The target is a protein adenylyltransferase from Methanocorpusculum sp.

Target sequence, possibly one domain of the protein: MRDHVLSLLAEHIQEIRTRFGIDTLQLFGSVSRGEDTPLSDIDLLYTFQPGALSLEHVAGLEDYLEDLFERRVDLVSRKWINPYFRDTVLREAISV

Starting nanobody binder, numbered sequentially along the chain, as is the target: EVQLVESGGGLVQAGGSLRLSCVASGIINNKYFLAWYRQPPGNERDWVATIFRRRIDYADSVKGRFTVSRDNAKNTLYLQMNSLEPEDTATYYCWDKTRKIWGQGTLVTVSS

Here is the predicted structure of the unmutated complex.
């Protein structure tokens, strides 16, 4: 699943940045580790372009990606990662 | 507060069929991640199937025999179980992962 997710994200990354004000997007969690199951979410870290912070952008991106992958997508702000998990999350993260 | 109520369980002979229903007191459309689980007597709950958007996934042990469907107008999730085996004996639960709620379960007993 990891390579499929990364391929689709790369194909759509310019639209994602433009429509939703996204600066960076990274894959982490069970999909990035190749440990995913049919129950697994697709976990993504994001940052906003300067001045583009918007809950509407996050909600729109979530819906867009869930339609694209037909799986639950969990969007996490890179700025607000829990400090106890930050090193683990960033170590496994794969940039799009 | 949304609740899930399963029904349709009962006693059936091996090779038989049953259709389980899970009725939600709220909306269950394509935005909700829904699942069927089962708990065999004396064992832990095992995943059976999931439905989200247009995607449906099944556990290997039930693939080809069980079919999940959703009726959005009735807020109902279904599990059609065919070619039942004694190993399918369990309490069957529906689960809404989006809301993090479980139903109360319906018992299915498959006799040999």
């Amino acid at each position: 699943m990891r390579d499929h997710v990364l391929s689709l994200l790369a194909e759509h990354i310019q639209e994602i940045r433009t429509r939703f004000g996204i600066d960076t997007l990274q894959l982490f969690g069970s999909v990035s580790r190749g440990e995913d199951t049919p129950l697994s979410d697709i976990d993504l870290l994001y940052t906003f372009q300067p001045g583009a912070l918007s809950l509407e952008h996050v909600a729109g991106l979530e819906d867009y990606l869930e339609d694209l992958f037909e799986r639950r997508v969990d969007l996490v702000s890179r700025k607000w990662i829990n400090p106890y998990f930050r090193d683990t999350v960033l170590r496994e993260a794969i940039s799009v | 507060e949304v609740q899930l109520v399963e029904s349709g369980g009962g006693l059936v002979q091996a090779g038989g069929s049953l259709r389980l229903s899970c009725v939600a007191s709220g909306i269950i459309n394509n935005k909700y991640f829904l699942a069927w689980y089962r708990q065999p007597p004396g064992n832990e709950r095992d995943w059976v199937a999931t439905i989200f958007r247009r995607r449906i996934d099944y556990a290997d042990s039930v693939k080809g025999r069980f079919t999940v469907s959703r009726d959005n107008a009735k807020n109902t999730l279904y599990l059609q179980m065919n070619s039942l085996e004694p190993e399918d004996t369990a309490t069957y639960y529906c689960w809404d992962k989006t809301r993090k709620i479980w139903g109360q379960g319906t018992l299915v007993t498959v006799s040999s």

Nothing here is measured by experiment; all structures and binding effects are computational predictions.

## Design 1: F52W

The model says that F52W, in the binder's CDR2, weakens the interface relative to the template, the best design so far, which for now is the starting nanobody. F52 lies against target E66, E70, R71 and R72, charged residues whose aliphatic stems can offer a ring some nonpolar surface. With tryptophan, the binder cannot be placed reliably. The larger ring may not fit, and the template stays as it is.

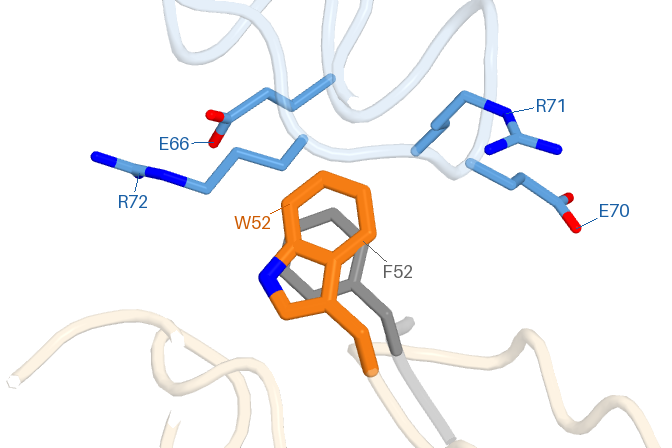
F52W beside target E66, E70, R71 and R72, with the old side chain in gray, the new one in orange and target residues in blue. These views use one predicted model apiece and draw its polar contacts as dashes; the discussion ignores those that don't recur across predictions.

## Design 2: T50I and F52I

If T50I and F52I are engineered into CDR2, the target is predicted to find the binder about as good a partner as before. In the template, T50 touches target L39, while F52 covers the glutamate and arginine patch. The variant's pose is uncertain, so contacts cannot explain the tie, and one edit may be offsetting the other. Neither is kept.

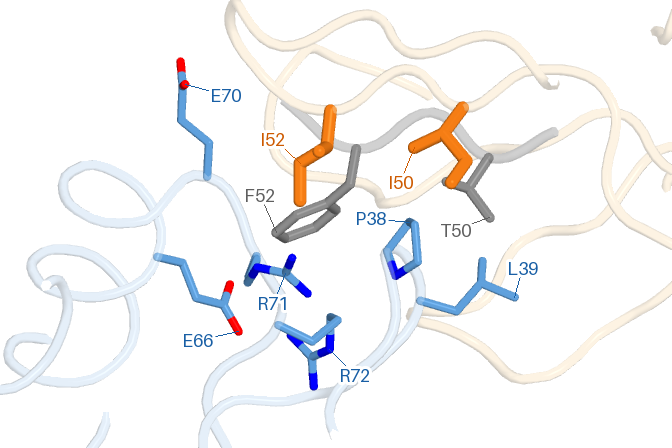
T50I and F52I with target P38, L39, E66, E70, R71 and R72.

## Design 3: T50V

With T50V, the binder's predicted hold on the target tightens. Valine has nearly the shape of threonine, with a methyl for the hydroxyl, which may suit the nonpolar surroundings of target L39. Yet V50 only grazes that leucine, so direct packing does not explain the gain.

Other contacts shift. Binder R55 gains a hydrogen bond to the backbone of target P38, binder D57 loses touch with that proline, and binder R53 moves its packing from target E70 to D67. This design becomes the template.

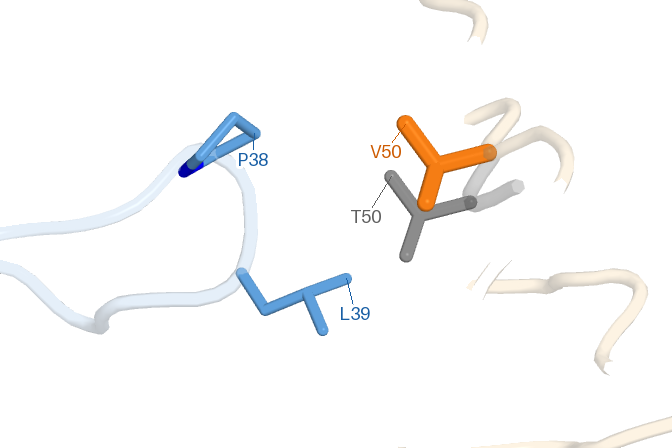
T50V beside target P38 and L39.

## Design 4: F33L and R53N

Per the model, F33L in CDR1 and R53N in CDR2 together probably boost affinity. L33 rests against target L39 and R72, as the phenylalanine does. N53 gives up the arginine's salt bridges to D63, E66 and D67 on the target's helix, instead forming hydrogen bonds to D67 and E70 and lying against E70.

Binder V50 now packs against target L39, the backbone of binder R54 hydrogen-bonds to target E70, and binder R55 bonds to the backbone of that same glutamate. Binder K97 loses its hydrogen bond to the target's L39 backbone. A closer seating of CDR2 may outweigh the lost salt bridges, but neither edit can be credited alone. Both enter the template.

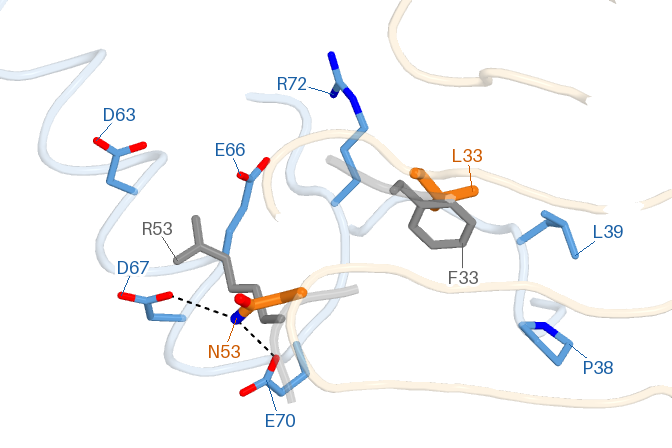
F33L and R53N with target P38, L39, D63, E66, D67, E70 and R72.

## Design 5: F52W

On the updated template, the model says that F52W greatly weakens the interface. F52 still meets target E66, E70, R71 and R72, and the tryptophan variant again has no dependable pose. The edits nearby apparently make no room for an indole ring, and phenylalanine stays.

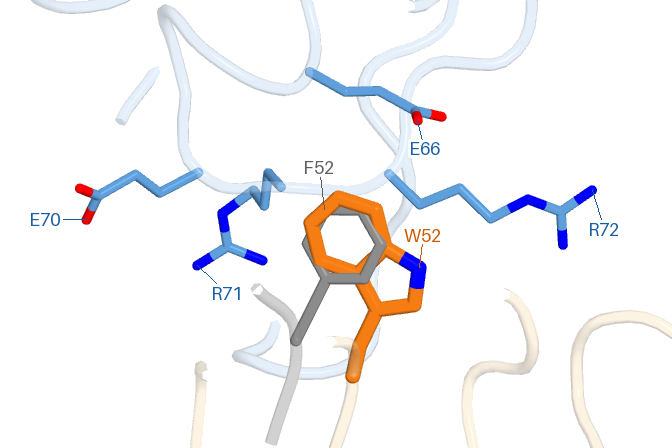
F52W with target E66, E70, R71 and R72.

## Design 6: R55K

If R55K is built into CDR2, the target is expected to find the binder a much looser partner. R55 hydrogen-bonds to the target backbone at P38 and E70 and lies along E70 and R71, despite sharing R71's positive charge. Lysine keeps that charge but yields no well-defined complex. Its compact amine probably cannot span backbone groups as a broad guanidinium can. The template keeps R55.

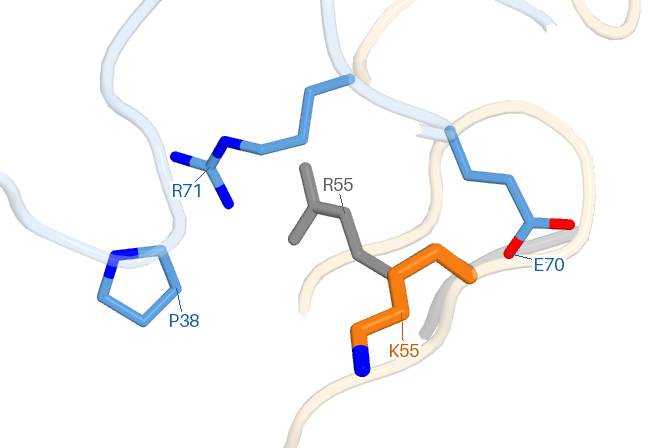
R55K beside target P38, E70 and R71.

## Design 7: D57T

With D57T, also in CDR2, the modelled hold on the target loosens. In the current template D57 is back in touch with target P38, and threonine touches it too, so the contacts do not explain the loss. The negative charge might help balance the nearby binder R55 and target R71. The edit is dropped.

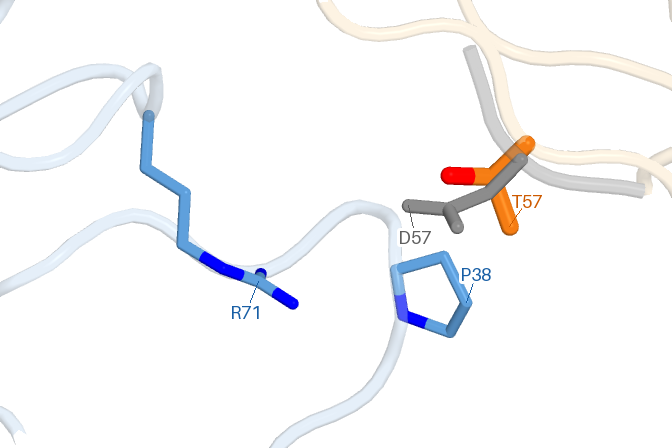
D57T beside target P38 and R71.

## Design 8: F52L and R54K

Per the model, the CDR2 pair F52L and R54K probably lowers affinity sharply. Leucine removes the aromatic ring from the target's glutamate and arginine patch. Lysine replaces an arginine that leans on target E70 and holds it by a salt bridge and a backbone hydrogen bond. Both edits look conservative, yet no trustworthy pose emerges. Their effects cannot be separated, and neither is kept.

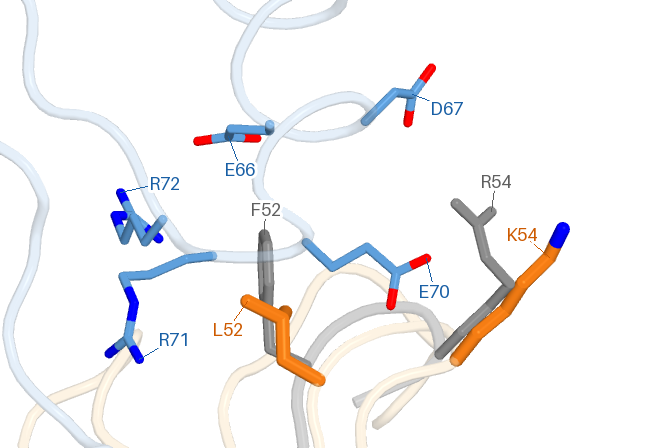
F52L and R54K with target E66, D67, E70, R71 and R72.

## Design 9: R55Q

The model says that R55Q severely weakens the interface. Glutamine removes the like charge next to target R71, but it is shorter and has fewer donors to offer the target backbone at P38 and E70. The binder's placement becomes uncertain. Taken with the lysine result, this suggests that arginine's reach and hydrogen-bonding geometry outweigh the repulsion, and R55 stays.

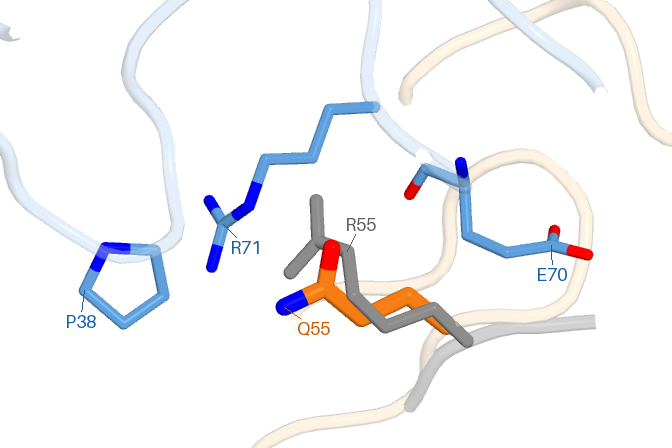
R55Q laid onto the template's pose, with target P38, E70 and R71.

## Design 10: R54K and D57L

If R54K and D57L are introduced together, the target is predicted to find a far looser partner. The edits alter the side chains that form a salt bridge with target E70 and touch target P38, respectively, and no reliable structure shows what replaces those contacts. R54K also appears in design 8, which casts suspicion on it without isolating it. The template is unchanged.

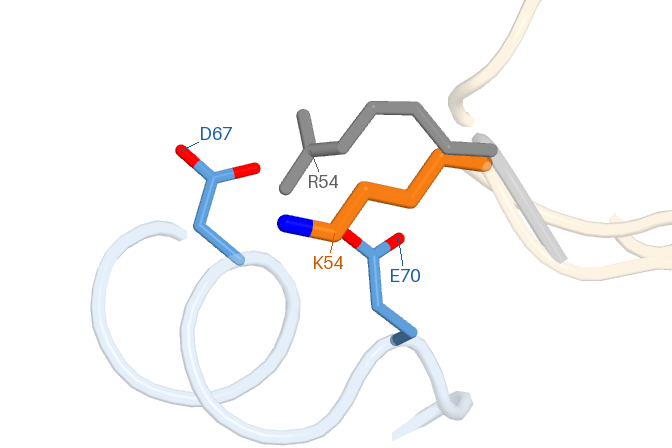
R54K laid onto the template's pose, with target D67 and E70.

## Design 11: F52E

With F52E, the binder's computed hold loosens greatly. A glutamate could in principle pair with target R71 or R72, but the same patch contains target E66 and E70. The model settles on no clear pose. Lost ring packing and repulsion between acids are both plausible causes, and the edit is set aside.

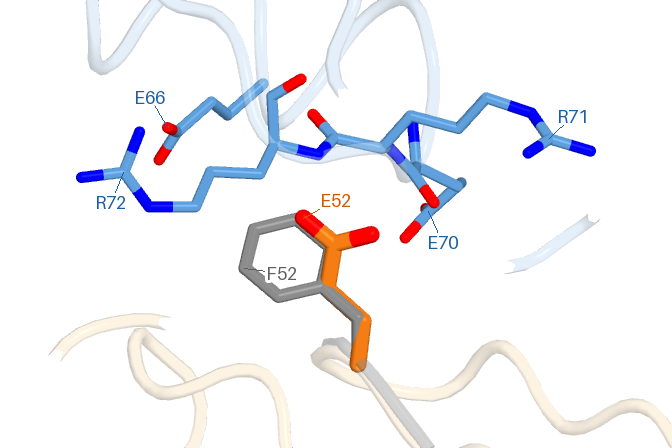
F52E laid onto the template's pose, with target E66, E70, R71 and R72.

## Design 12: L33V

Per the model, L33V in CDR1 probably lowers affinity. Leucine sits against target L39 and R72, whereas valine, shorter by a carbon, only brushes them. Since both side chains are nonpolar, the loss is most simply read as a lack of reach. L33 remains in the template.

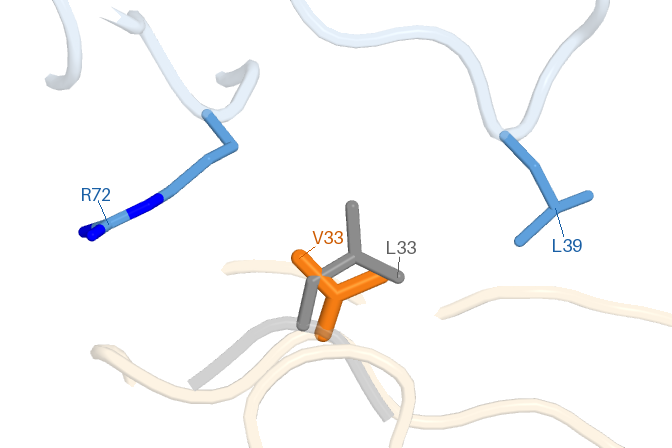
L33V beside target L39 and R72.

## Design 13: F52M

The model says that F52M weakens the interface. Methionine preserves a defined pose and the packing against target E66, E70 and R71, but loses target R72. A flexible nonpolar chain thus seems to do part of the ring's work while covering less of the patch. The template keeps F52.

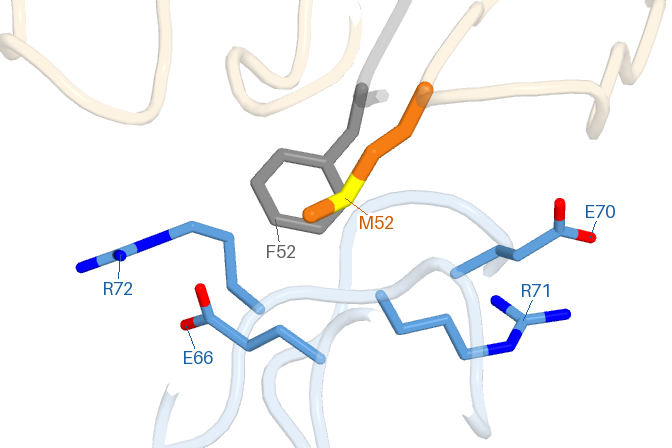
F52M with target E66, E70, R71 and R72.

## Design 14: T98N

If T98N is engineered into CDR3, the target is predicted to find the binder a much tighter partner. Threonine scarcely reaches target R72, while asparagine packs against it. Next door, binder K97 recovers its hydrogen bond to the backbone of target L39. The flat, neutral amide may fit along the arginine and help CDR3 settle against the target's loops. This design becomes the template.

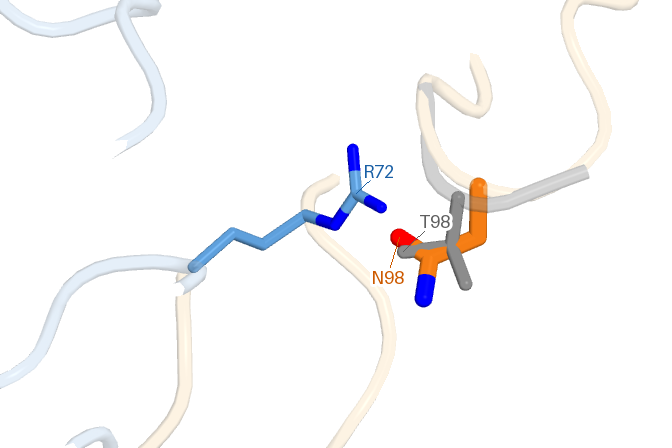
T98N beside target R72.

## Design 15: F52N

With F52N, the predicted hold on the target becomes far looser. The small polar amide replaces a ring spread across target E66, E70, R71 and R72, and the complex can no longer be modelled with confidence. Charged as this patch is, it appears to reward nonpolar coverage more than potential hydrogen bonds from this position. The edit is not carried forward.

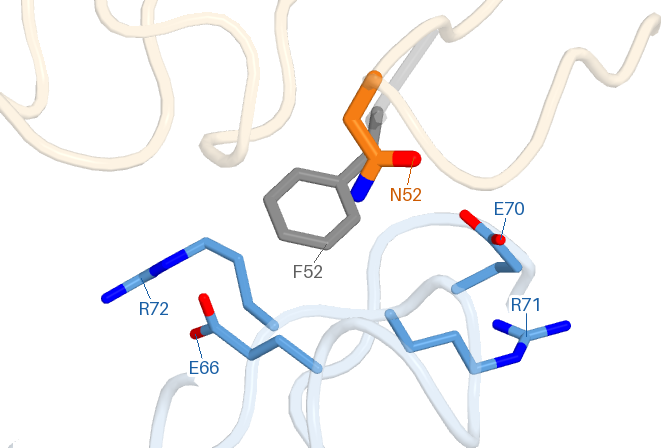
F52N laid onto the template's pose, with target E66, E70, R71 and R72.

## Design 16: L33R

Per the model, L33R probably lowers affinity by a wide margin. The leucine's partners are target L39 and R72, so arginine would bring a positive charge between a nonpolar side chain and another cation. That mismatch is a reasonable explanation, though the variant's pose is too uncertain to confirm it. The template keeps leucine.

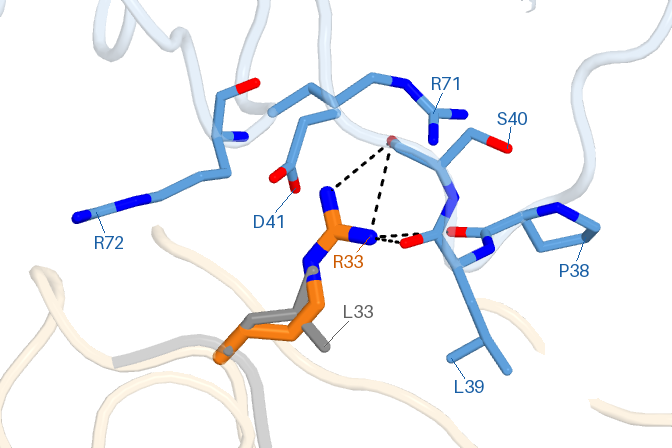
L33R with target P38, L39, S40, D41, R71 and R72.

## Design 17: L33W

The model says that L33W weakens the interface. Tryptophan still touches target L39 and R72, but binder V50 loses its packing against L39, and binder N98 its packing against R72. The bulky ring may preserve its own contacts while holding other binder residues away from the target. The edit is dropped.

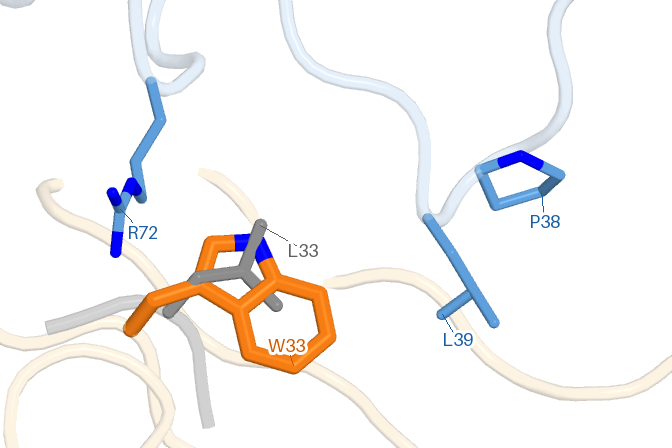
L33W beside target P38, L39 and R72.

## Design 18: F52W and R55L

If F52W and R55L are both placed in CDR2, the target is expected to find a much looser partner. Tryptophan at 52 is already disfavored on earlier templates, and a leucine side chain cannot reproduce R55's hydrogen bonds to the target backbone at P38 and E70. No secure pose results, and either edit or both could be responsible. The template stands.

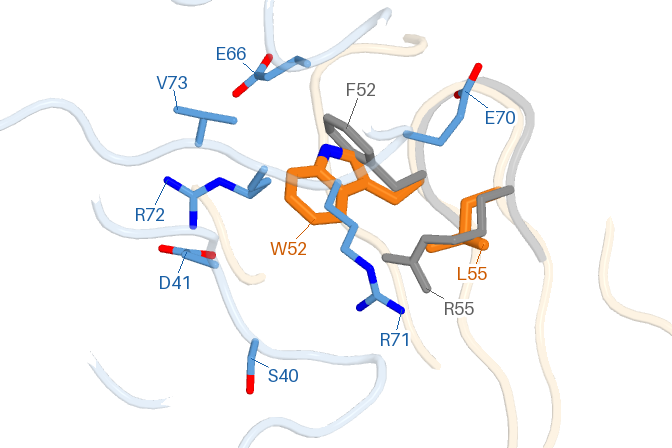
F52W and R55L laid onto the template's pose, with target S40, D41, E66, E70, R71, R72 and V73.

## Design 19: N98D

With N98D in CDR3, the modelled hold on the target loosens sharply. Aspartate, close to asparagine in shape, forms a salt bridge with target R72. However, binder L33 loses its contact with that arginine, and binder K97 loses its hydrogen bond to the target's L39 backbone. The new charge may draw R72 and K97 out of position, and it is also costly to strip of water. N98 stays.

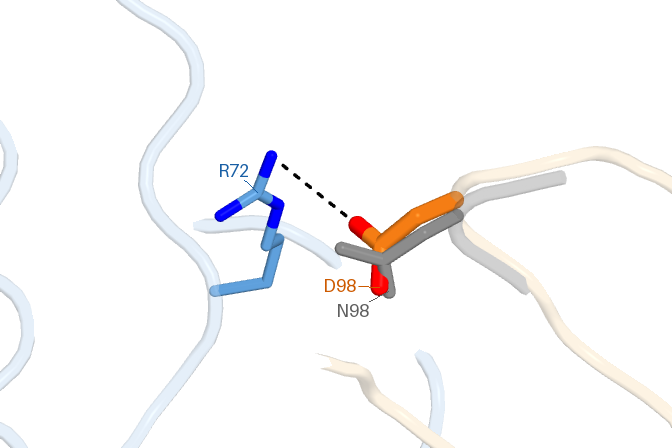
N98D beside target R72.

## The resulting binder

The best design overall is design 14, which carries F33L, T50V, R53N and T98N. It is predicted to bind far better than the starting nanobody, and its interface is modelled with confidence.

Final sequence: EVQLVESGGGLVQAGGSLRLSCVASGIINNKYLLAWYRQPPGNERDWVAVIFNRRIDYADSVKGRFTVSRDNAKNTLYLQMNSLEPEDTATYYCWDKNRKIWGQGTLVTVSS

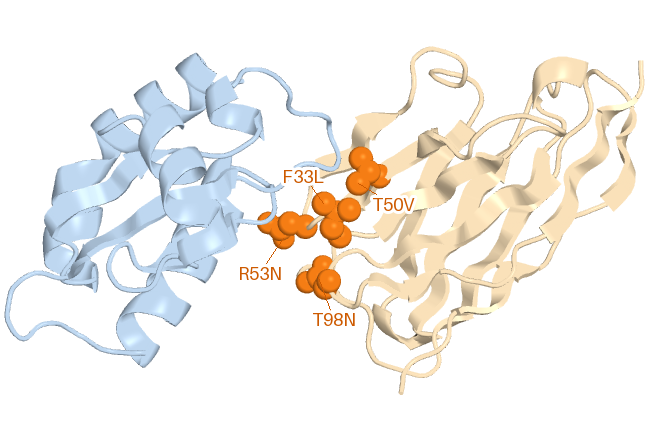
The whole final complex, with the target in pale blue, the binder in pale orange and the side chains that differ from the start as orange spheres.

## What the target asks of a binder

The predictions favor a CDR2 built around F52 and R55. Phenylalanine covers target E66, E70, R71 and R72, and every replacement tried alone fares worse, whether larger, more flexible, polar or acidic. Isoleucine ties only alongside T50I and with an uncertain pose. At binder position 55, arginine reaches the target backbone at P38 and E70, and neither lysine nor glutamine substitutes for it. Between them, binder N53 hydrogen-bonds to target D67 and E70, and binder R54 forms a salt bridge with E70, though these positions are edited only in combinations.

Around target P38 and L39, the predictions favor nonpolar side chains of moderate size at the edited positions: valine at binder position 50 and leucine at 33. At 33, valine seems too short, tryptophan too bulky and arginine mismatched in charge. Framework W47 of the binder also covers this loop, and binder D57 is preferred to threonine beside it.

In CDR3, the favored arrangement is a neutral asparagine at 98 against target R72, with binder K97 bonded to the target's L39 backbone and paired with target D41. Binder K31 adds a salt bridge to target D63, although, like W47 and K97, it is untested by edits. The predictions argue against choosing residues by charge alone: adding a salt bridge at binder position 98 or removing a like charge at 55 each brings a large predicted loss, probably because the existing packing and backbone hydrogen bonds are worth more.